# Fitting a nanobody to a DUF4176 protein

A phenylalanine sits on a strand of our target, offering a partner both an aromatic ring to lean against and a backbone to hydrogen-bond with. The target is a DUF4176 domain-containing protein from Bacillaceae, and the binder is a nanobody. Every structure and outcome here comes from computation, not experiment.

The target sequence: MLLKKNYLPVGSVVGLYNDSRRLLVIGRQMFSETNHVIRDYAAVDYPNGFTDPKEQLVLFNKQDIEVVYHYGYVDQKELQLDELLTEAEAGKKENKEQ

The starting nanobody: EVQLVESGGGLVQPGGSLRLSCAASGFTVGDYDMAWFRQAPGKEREGVSGISSSGTPIYYADSVKGRFTISSDNAKNTVYLQMNSLRPEDTAVYYCARVNIPTIGGTVYMEIGYWGKGTLVTVSS

Predicted complex (target, then binder):
Amino acid sequence: MLLKKNYLPVGSVVGLYNDSRRLLVIGRQMFSETNHVIRDYAAVDYPNGFTDPKEQLVLFNKQDIEVVYHYGYVDQKELQLDELLTEAEAGKKENKEQ
Amino acid sequence: EVQLVESGGGLVQPGGSLRLSCAASGFTVGDYDMAWFRQAPGKEREGVSGISSSGTPIYYADSVKGRFTISSDNAKNTVYLQMNSLRPEDTAVYYCARVNIPTIGGTVYMEIGYWGKGTLVTVSS
């Protein structure tokens, strides 16, 4: 069951390379009109969350993560969603050069 | 089971038009936000257009504004992309998606729930 998990769960807290912020993961497979493309993760500032309605989400990919401070909650529903996200990622990898 | 099946792609000359269709099954189009994305060879999949569950267009990429129109037909459970004045840079596989579109900080975001299989559009003289 847990051997094949591909994405960090929502609720994970991470740090990115060259970024001093701690980020709370709230979504996966997120498009932004600003970046025009899809990123693996969307996050808000930890611990504040959504406190400023003008604050934009931080979007990043798996390779941007330097450290995982906290691994979020995982149950069967999260594992099922991870399978769907992985299927969508396979289509992305088929056509991508990173 | 949610399924999205795109159709209407093909080969077209620059300046031409195509209408893409996305037939949905397993859910009612009028209950969800929907979008079109595209992916050109060697490039990342990018957003093209989005439409709210109420049938109101809410996003167009700058590169397609004025040329492309997203619409929906709840009676047919189908989303459309009318593409006019096509250019070679519009060449891509076009994907329909069921999405969630929150507006945060005045920015359009789309959280992808389900992808369609894609339909190829080639714009070449």
């Amino acid at each position: 069951m847990l051997l094949k998990k591909n994405y960090l769960p929502v609720g994970s807290v991470v740090g990115l390379y060259n970024d001093s912020r701690r980020l709370l993961v709230i979504g996966r497979q997120m498009f932004s009109e600003t970046n025009h493309v899809i990123r693996d993760y969307a996050a808000v500032d930890y611990p504040n969350g959504f406190t400023d309605p003008k604050e934009q989400l931080v979007l990043f990919n798996k390779q941007d993560i330097e450290v995982v401070y906290h691994y979020g909650y995982v149950d069967q529903k999260e594992l099922q969603l991870d399978e769907l996200l992985t299927e969508a990622e396979a289509g992305k990898k088929e056509n991508k050069e990173q | 089971e949610v399924q999205l099946v795109e159709s209407g792609g093909g080969l077209v000359q620059p300046g031409g038009s195509l209408r893409l269709s996305c037939a949905a099954s397993g859910f009612t189009v009028g209950d969800y936000d929907m979008a079109w994305f595209r992916q050109a060879p060697g490039k990342e999949r990018e957003g093209v257009s989005g439409i709210s569950s109420s049938g109101t267009p809410i996003y167009y990429a700058d590169s397609v504004k004025g040329r492309f129109t997203i619409s929906s037909d709840n009676a047919k459970n189908t989303v459309y992309l009318q593409m006019n004045s096509l250019r070679p840079e519009d060449t891509a596989v076009y994907y329909c998606a069921r999405v969630n579109i929150p507006t945060i900080g005045g920015t359009v975001y789309m959280e992808i729930g389900y992808w369609g299989k894609g339909t190829l559009v080639t714009v070449s003289s």

Residues are numbered sequentially along each chain, not by an antibody scheme. That phenylalanine is the target's Phe31, and the nanobody's CDR3 loop runs alongside it. All replacements are in the nanobody, and each variant is built from the current lead, initially the starting design.

## 1. Gly106→Ile and Tyr109→Ile

Would this CDR3 variant outcompete the current lead? No, it is predicted to lose by a wide margin.

Gly106 only grazes the target's Glu33, but Tyr109 nestles among the target's Met30, Ser32, Leu57 and Leu59 and hydrogen-bonds to the Leu57 backbone. Isoleucine has neither its ring nor its hydroxyl. The variant cannot be placed reliably, so its contacts are unknown.

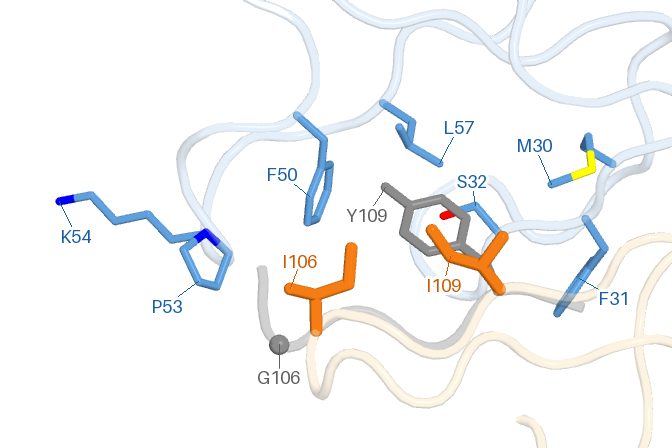
Gly106→Ile and Tyr109→Ile near the target's Met30, Ser32 and Leu57, with old side chains gray, new ones orange and target residues blue. Only one of the repeated predictions is pictured each time, with dashes for its possible hydrogen bonds; the discussion ignores those that don't recur across predictions.

## 2. Gly106→Ser and Tyr109→Val

Is this variant likely to gain or lose affinity? It is expected to lose a great deal.

Ser106 skims the target's Glu33 as glycine does. Val109 retains only the target's Leu57, suggesting it is too short to span the patch. Framework Tyr95 also loses its hydrogen bond to the target's Asn95.

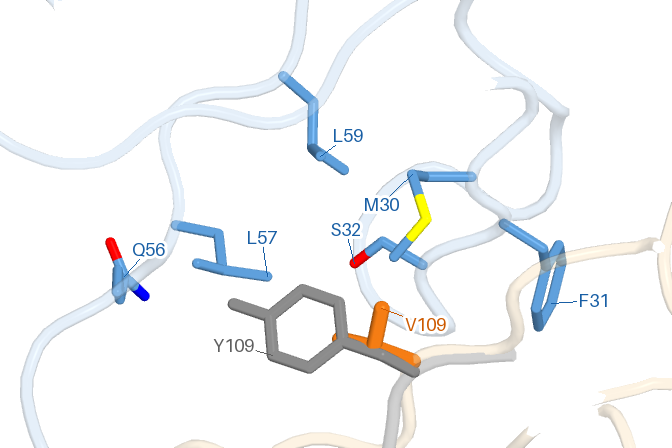
Tyr109→Val beside the target's Met30, Ser32, Leu57 and Leu59.

## 3. Thr107→Ser and Tyr109→Arg

True or false: this variant and the current lead bind about equally? False; its predicted binding is far worse.

In the lead, CDR3's Thr107 rests against the target's Glu33 and hydrogen-bonds to its Gln56. Serine drops a methyl group, while arginine brings charge to Tyr109's largely nonpolar surroundings. No trustworthy complex emerges to show which matters.

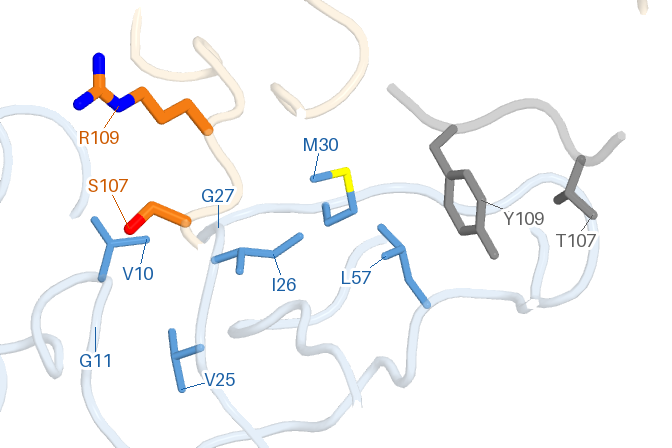
Thr107→Ser and Tyr109→Arg laid onto the lead's pose, near the target's Ile26, Met30 and Leu57.

## 4. Glu111→Asp and Ile112→Tyr

Is this CDR3 pair likely to hurt the interaction? Yes, the prediction is that it hurts badly.

Glu111 lies against the target's Met30, while Ile112 meets the target's Ile38 and bonds backbone to backbone with its Gln29. Aspartate may be too short or tyrosine too bulky, but the variant's placement is too uncertain to tell.

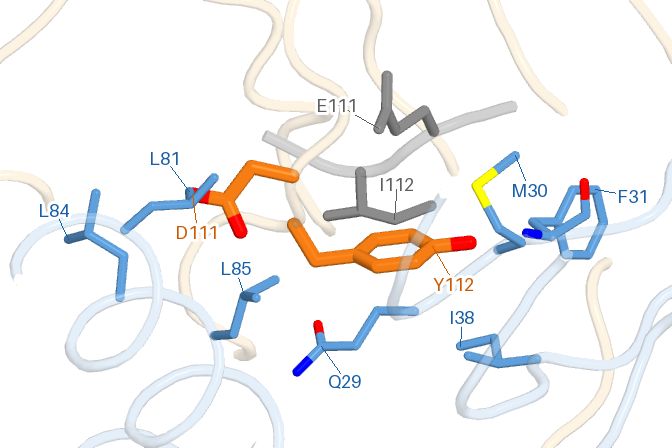
Glu111→Asp and Ile112→Tyr near the target's Gln29, Met30 and Ile38.

## 5. Met110→Val and Ile112→Val

Do these CDR3 replacements improve binding? No, they make modelled binding much worse.

Val110 keeps methionine's backbone hydrogen bond and packing with the target's Phe31. Val112 keeps the bond to the target's Gln29 but no longer reaches its Ile38. Elsewhere, the nanobody's Gln39 and Tyr59 let go of the target's Asn95 and Glu33, respectively. Backbone pairing alone appears insufficient.

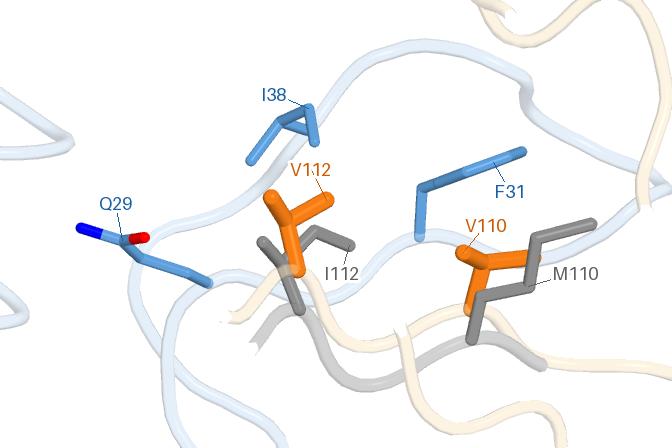
Met110→Val and Ile112→Val beside the target's Gln29, Phe31 and Ile38.

## 6. Tyr59→Val and Val108→Phe

What is the net effect of this pair? A large predicted loss in binding.

Tyr59, in CDR2, covers the target's Phe31 and Glu33, whereas valine only brushes Glu33. In CDR3, Phe108 preserves valine's backbone hydrogen bonds and packing with that glutamate. The missing tyrosine ring is the more visible suspect, though neither replacement is tested alone.

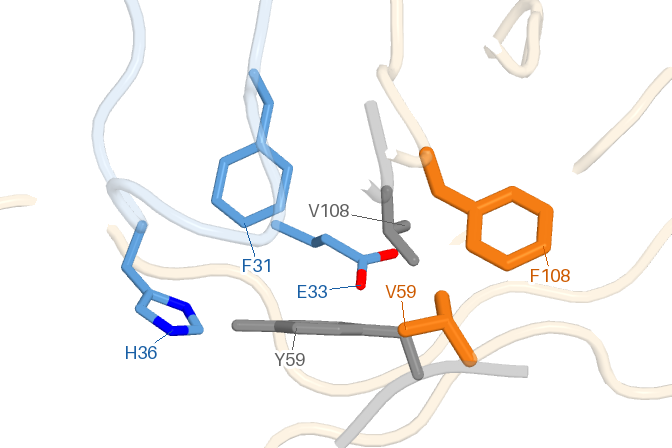
Tyr59→Val and Val108→Phe around the target's Phe31, Glu33 and His36.

## 7. Tyr109→Val and Met110→Trp

Would this variant beat the current lead to the target? No, it is expected to fall far behind.

Valine again shortens the side chain facing the target's Met30 and Leu59, while tryptophan adds bulk where Met110 meets the target's Phe31. With no dependable binding geometry, their effects cannot be separated.

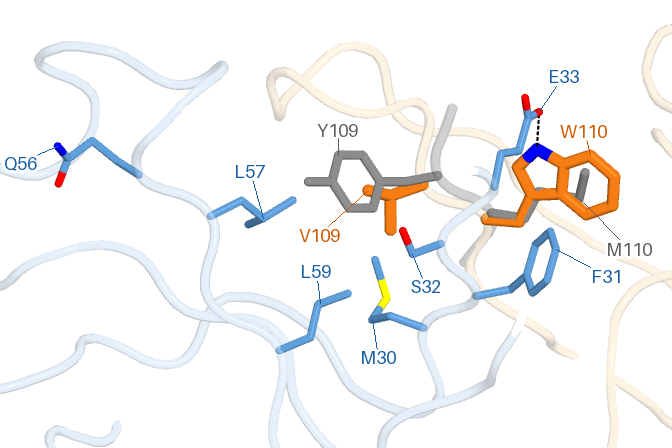
Tyr109→Val and Met110→Trp near the target's Met30, Phe31 and Leu57.

## 8. Tyr59→Asn and Gly105→Phe

Should we expect affinity to rise or fall? It is predicted to fall steeply.

Asparagine removes the ring lying against the target's Phe31, and phenylalanine replaces a CDR3 glycine whose backbone bonds to the target's Pro53. The resulting pose is unreliable, but losing Tyr59 is a feature shared with variant 6.

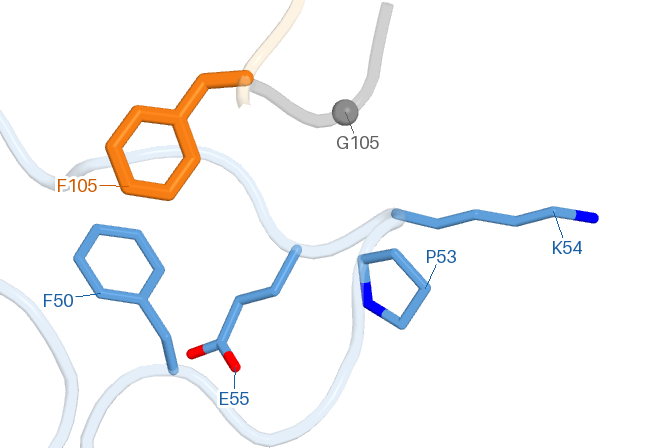
Gly105→Phe laid onto the lead's pose, near the target's Phe50, Pro53 and Glu55.

## 9. Gly30→Ser and Gly113→Phe

Is it true that this variant binds about as well as the current lead? No, it is predicted to bind better, and it becomes the lead.

Neither glycine has a steady target contact, nor does the new Ser30 in CDR1. Phe113, in CDR3, reaches the target's helical Leu81, Leu84 and Leu85. Covering these greasy side chains plausibly explains the gain, though the serine could contribute indirectly. Framework Gly47 loses its backbone bond to the target's His36.

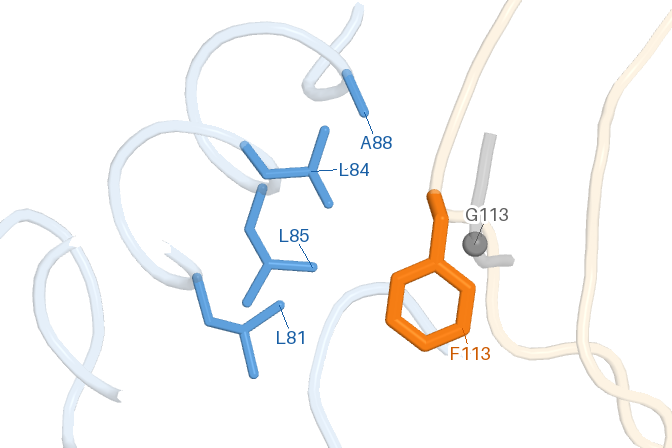
Gly113→Phe beside the target's Leu81, Leu84, Leu85 and Ala88.

## 10. Gly105→Ser and Tyr109→Phe

Are these replacements likely to harm the interaction? Yes, predicted binding is worse.

Position 105 now only grazes the target's Pro53, with either glycine or serine. Phe109 holds the target's Met30, Ser32 and Leu57 but loses Leu59 and the hydrogen bond to the Leu57 backbone. Keeping the ring may be why this setback is milder than the earlier ones involving Tyr109.

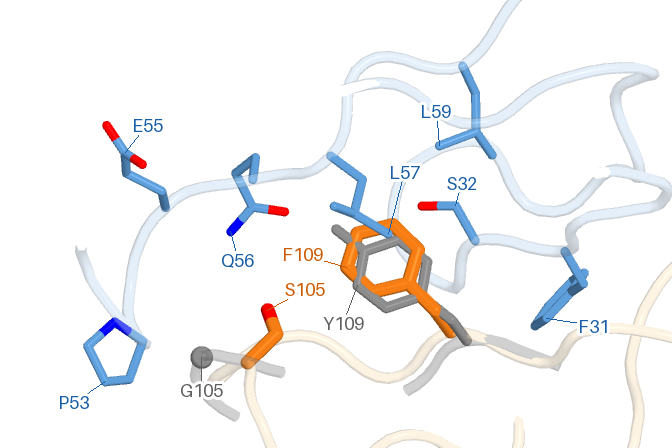
Gly105→Ser and Tyr109→Phe near the target's Ser32, Pro53, Leu57 and Leu59.

## 11. Thr107→Leu and Tyr109→Asp

Does this pair strengthen binding? No, computed binding is far weaker.

Leucine cannot make Thr107's hydrogen bond to the target's Gln56, and aspartate offers a short, charged group to the target's Met30, Leu57 and Leu59. Either could be costly, but no convincing pose is available to check.

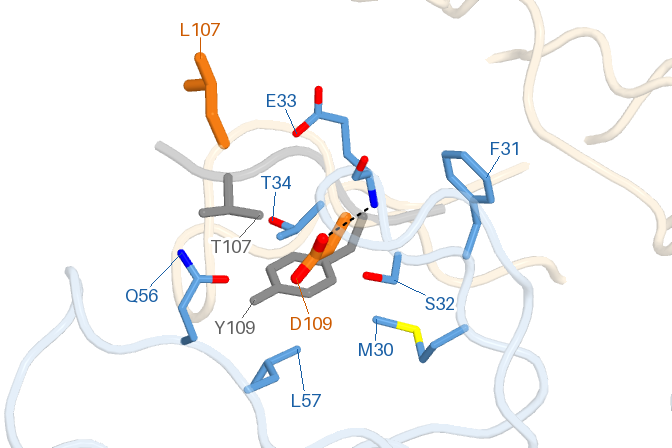
Thr107→Leu and Tyr109→Asp near the target's Glu33, Gln56 and Leu57.

## 12. Val108→Ile and Tyr114→Ser

What do these CDR3 replacements do to binding overall? They have essentially no predicted effect, so the lead stays.

Ile108 keeps valine's contacts with the target's Glu33. Ser114 gives up tyrosine's contact with the target's Leu84 and just skims its Ala88; Phe113 loses Leu84 too. New packing by Thr107 and Ile112, against the target's Gln56 and Gln29 respectively, may compensate.

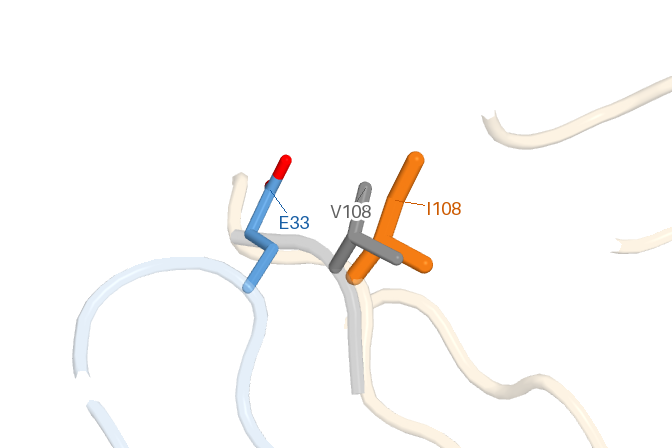
Val108→Ile beside the target's Glu33.

## 13. Thr103→Ile and Gly105→Trp

Would this CDR3 variant outcompete the current lead? Yes, it is predicted to, and it takes over as lead.

Position 103 has no lasting target contact before or after. Trp105 spreads across the target's Val44, Phe50, Glu55, Gln56 and Leu57, where glycine only brushes Pro53. That extra coverage may outweigh the loss of Ile104's contact with the target's Phe50 and of the hydrogen bonds from Tyr95 and Tyr109. Still, the two replacements arrive together, so neither earns sole credit.

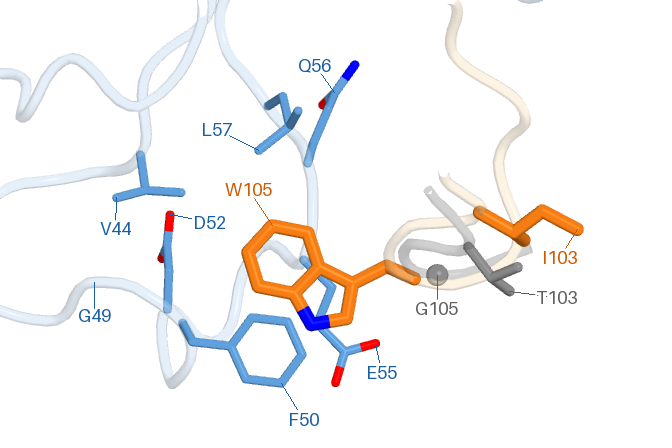
Thr103→Ile and Gly105→Trp, with the target's Val44, Phe50, Gln56 and Leu57.

## 14. Trp105→Gly and Met110→Leu

Is affinity likely to go up or down? Probably neither; predicted affinity holds, and the lead is unchanged.

Gly105 only skims the target's loop from Pro53 to Gln56, while Leu110 matches methionine's contacts with the target's Phe31. Ile104 regains the target's Phe50, and Thr107 presses against and hydrogen-bonds to its Gln56. Neighbors seem able to make up for the tryptophan, at least with Ile103 and Leu110 present.

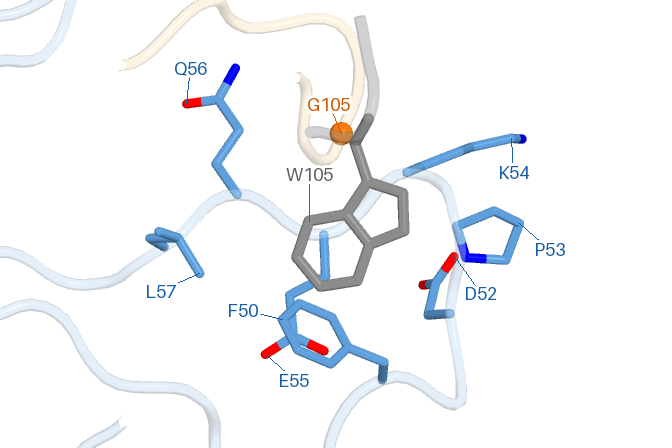
Trp105→Gly near the target's Phe50, Pro53, Gln56 and Leu57.

## 15. Ile112→Tyr and Tyr114→His

True or false: this variant matches the current lead? False; it is expected to bind far worse.

The replaced Ile112 and Tyr114 contact the target's Ile38 and Leu84, respectively. As in variant 4, a design carrying Tyr112 finds no reliable placement, hinting that the ring fits poorly there.

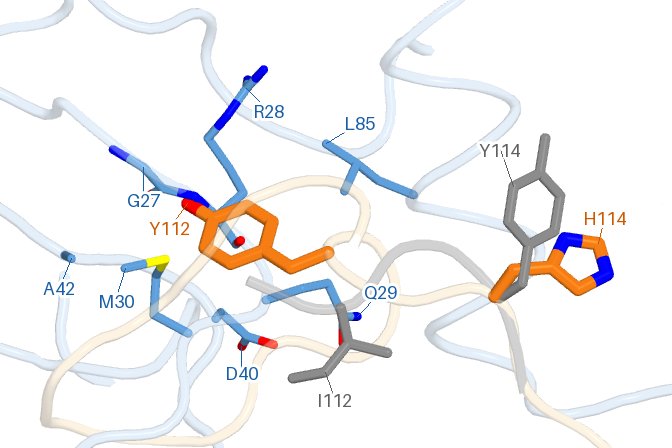
Ile112→Tyr and Tyr114→His laid onto the lead's pose, near the target's Gln29, Met30 and Leu85.

## 16. Glu111→Tyr and Tyr114→Met

Might this pair hurt the interaction? Yes, severely, according to the prediction.

Tyr111 keeps the target's Met30, adds its Gly27 and hydrogen-bonds to its Ile26 backbone. Met114 trades the target's Leu84 for a faint touch on Ala88. Trp105 shifts from the target's Leu57 toward Asp52 and Pro53, and Ile104 regains Phe50. These contacts do not explain so large a loss.

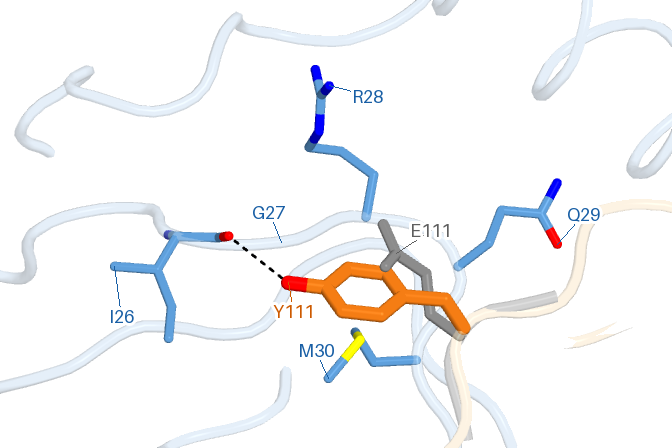
Glu111→Tyr beside the target's Ile26, Gly27 and Met30.

## 17. Tyr109→Arg and Tyr114→Phe

Does this variant bind better? No, its modelled binding is much worse.

Arg109 keeps the target's Ser32 and Leu57 but misses Met30 and Leu59, suggesting that a charged chain substitutes poorly for the ring. Phe114 leaves the target's Leu84 and only grazes Glu87 and Ala88. Framework Arg45 gains contacts with the target's Ile38 and Asn95, but Glu44, Ile104 and Trp105 each lose packing.

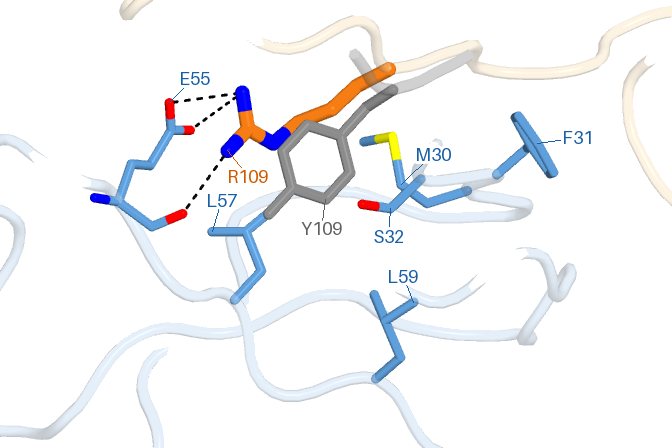
Tyr109→Arg among the target's Met30, Ser32, Leu57 and Leu59.

## What this target wants

The best design overall is variant 13, carrying Gly30→Ser, Thr103→Ile, Gly105→Trp and Gly113→Phe. Its interface is modelled with confidence, and it is predicted to bind far better than the start.

The final nanobody: EVQLVESGGGLVQPGGSLRLSCAASGFTVSDYDMAWFRQAPGKEREGVSGISSSGTPIYYADSVKGRFTISSDNAKNTVYLQMNSLRPEDTAVYYCARVNIPIIWGTVYMEIFYWGKGTLVTVSS

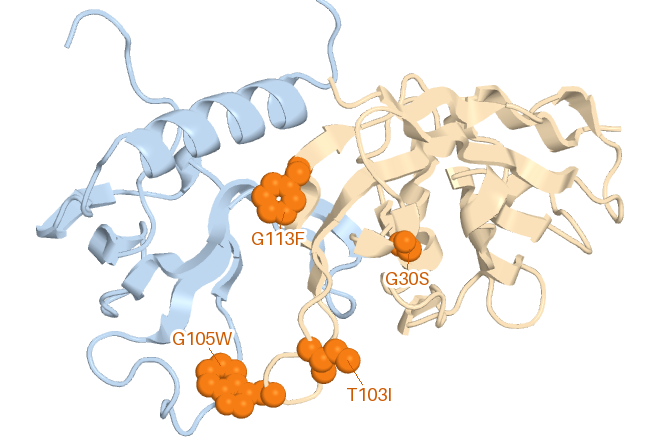
The final complex, with the target pale blue, the nanobody pale orange and side chains that differ from the start as orange spheres.

The predictions favor a CDR3 whose positions 108, 110 and 112 pair backbone to backbone with the target's Glu33, Phe31 and Gln29. Valine or isoleucine suits 108, methionine or leucine suits 110, and isoleucine at 112 reaches the target's Ile38. Tyr109 covers the target's Met30, Leu57 and Leu59, while Tyr59 flanks its Phe31. Framework Phe37 and Trp115 add aromatic packing around the target's Ile38, and Glu44 forms a salt bridge with its Arg39.

At the edges, the predictions favor phenylalanine at 113 against the target's helical leucines. Tryptophan at 105, beside the target's Phe50, is welcome but apparently dispensable.

They disfavor small or charged side chains at 109, removing the ring at 59, and replacing Ile112 or Glu111. Because every variant changes two positions, each of these preferences remains an inference.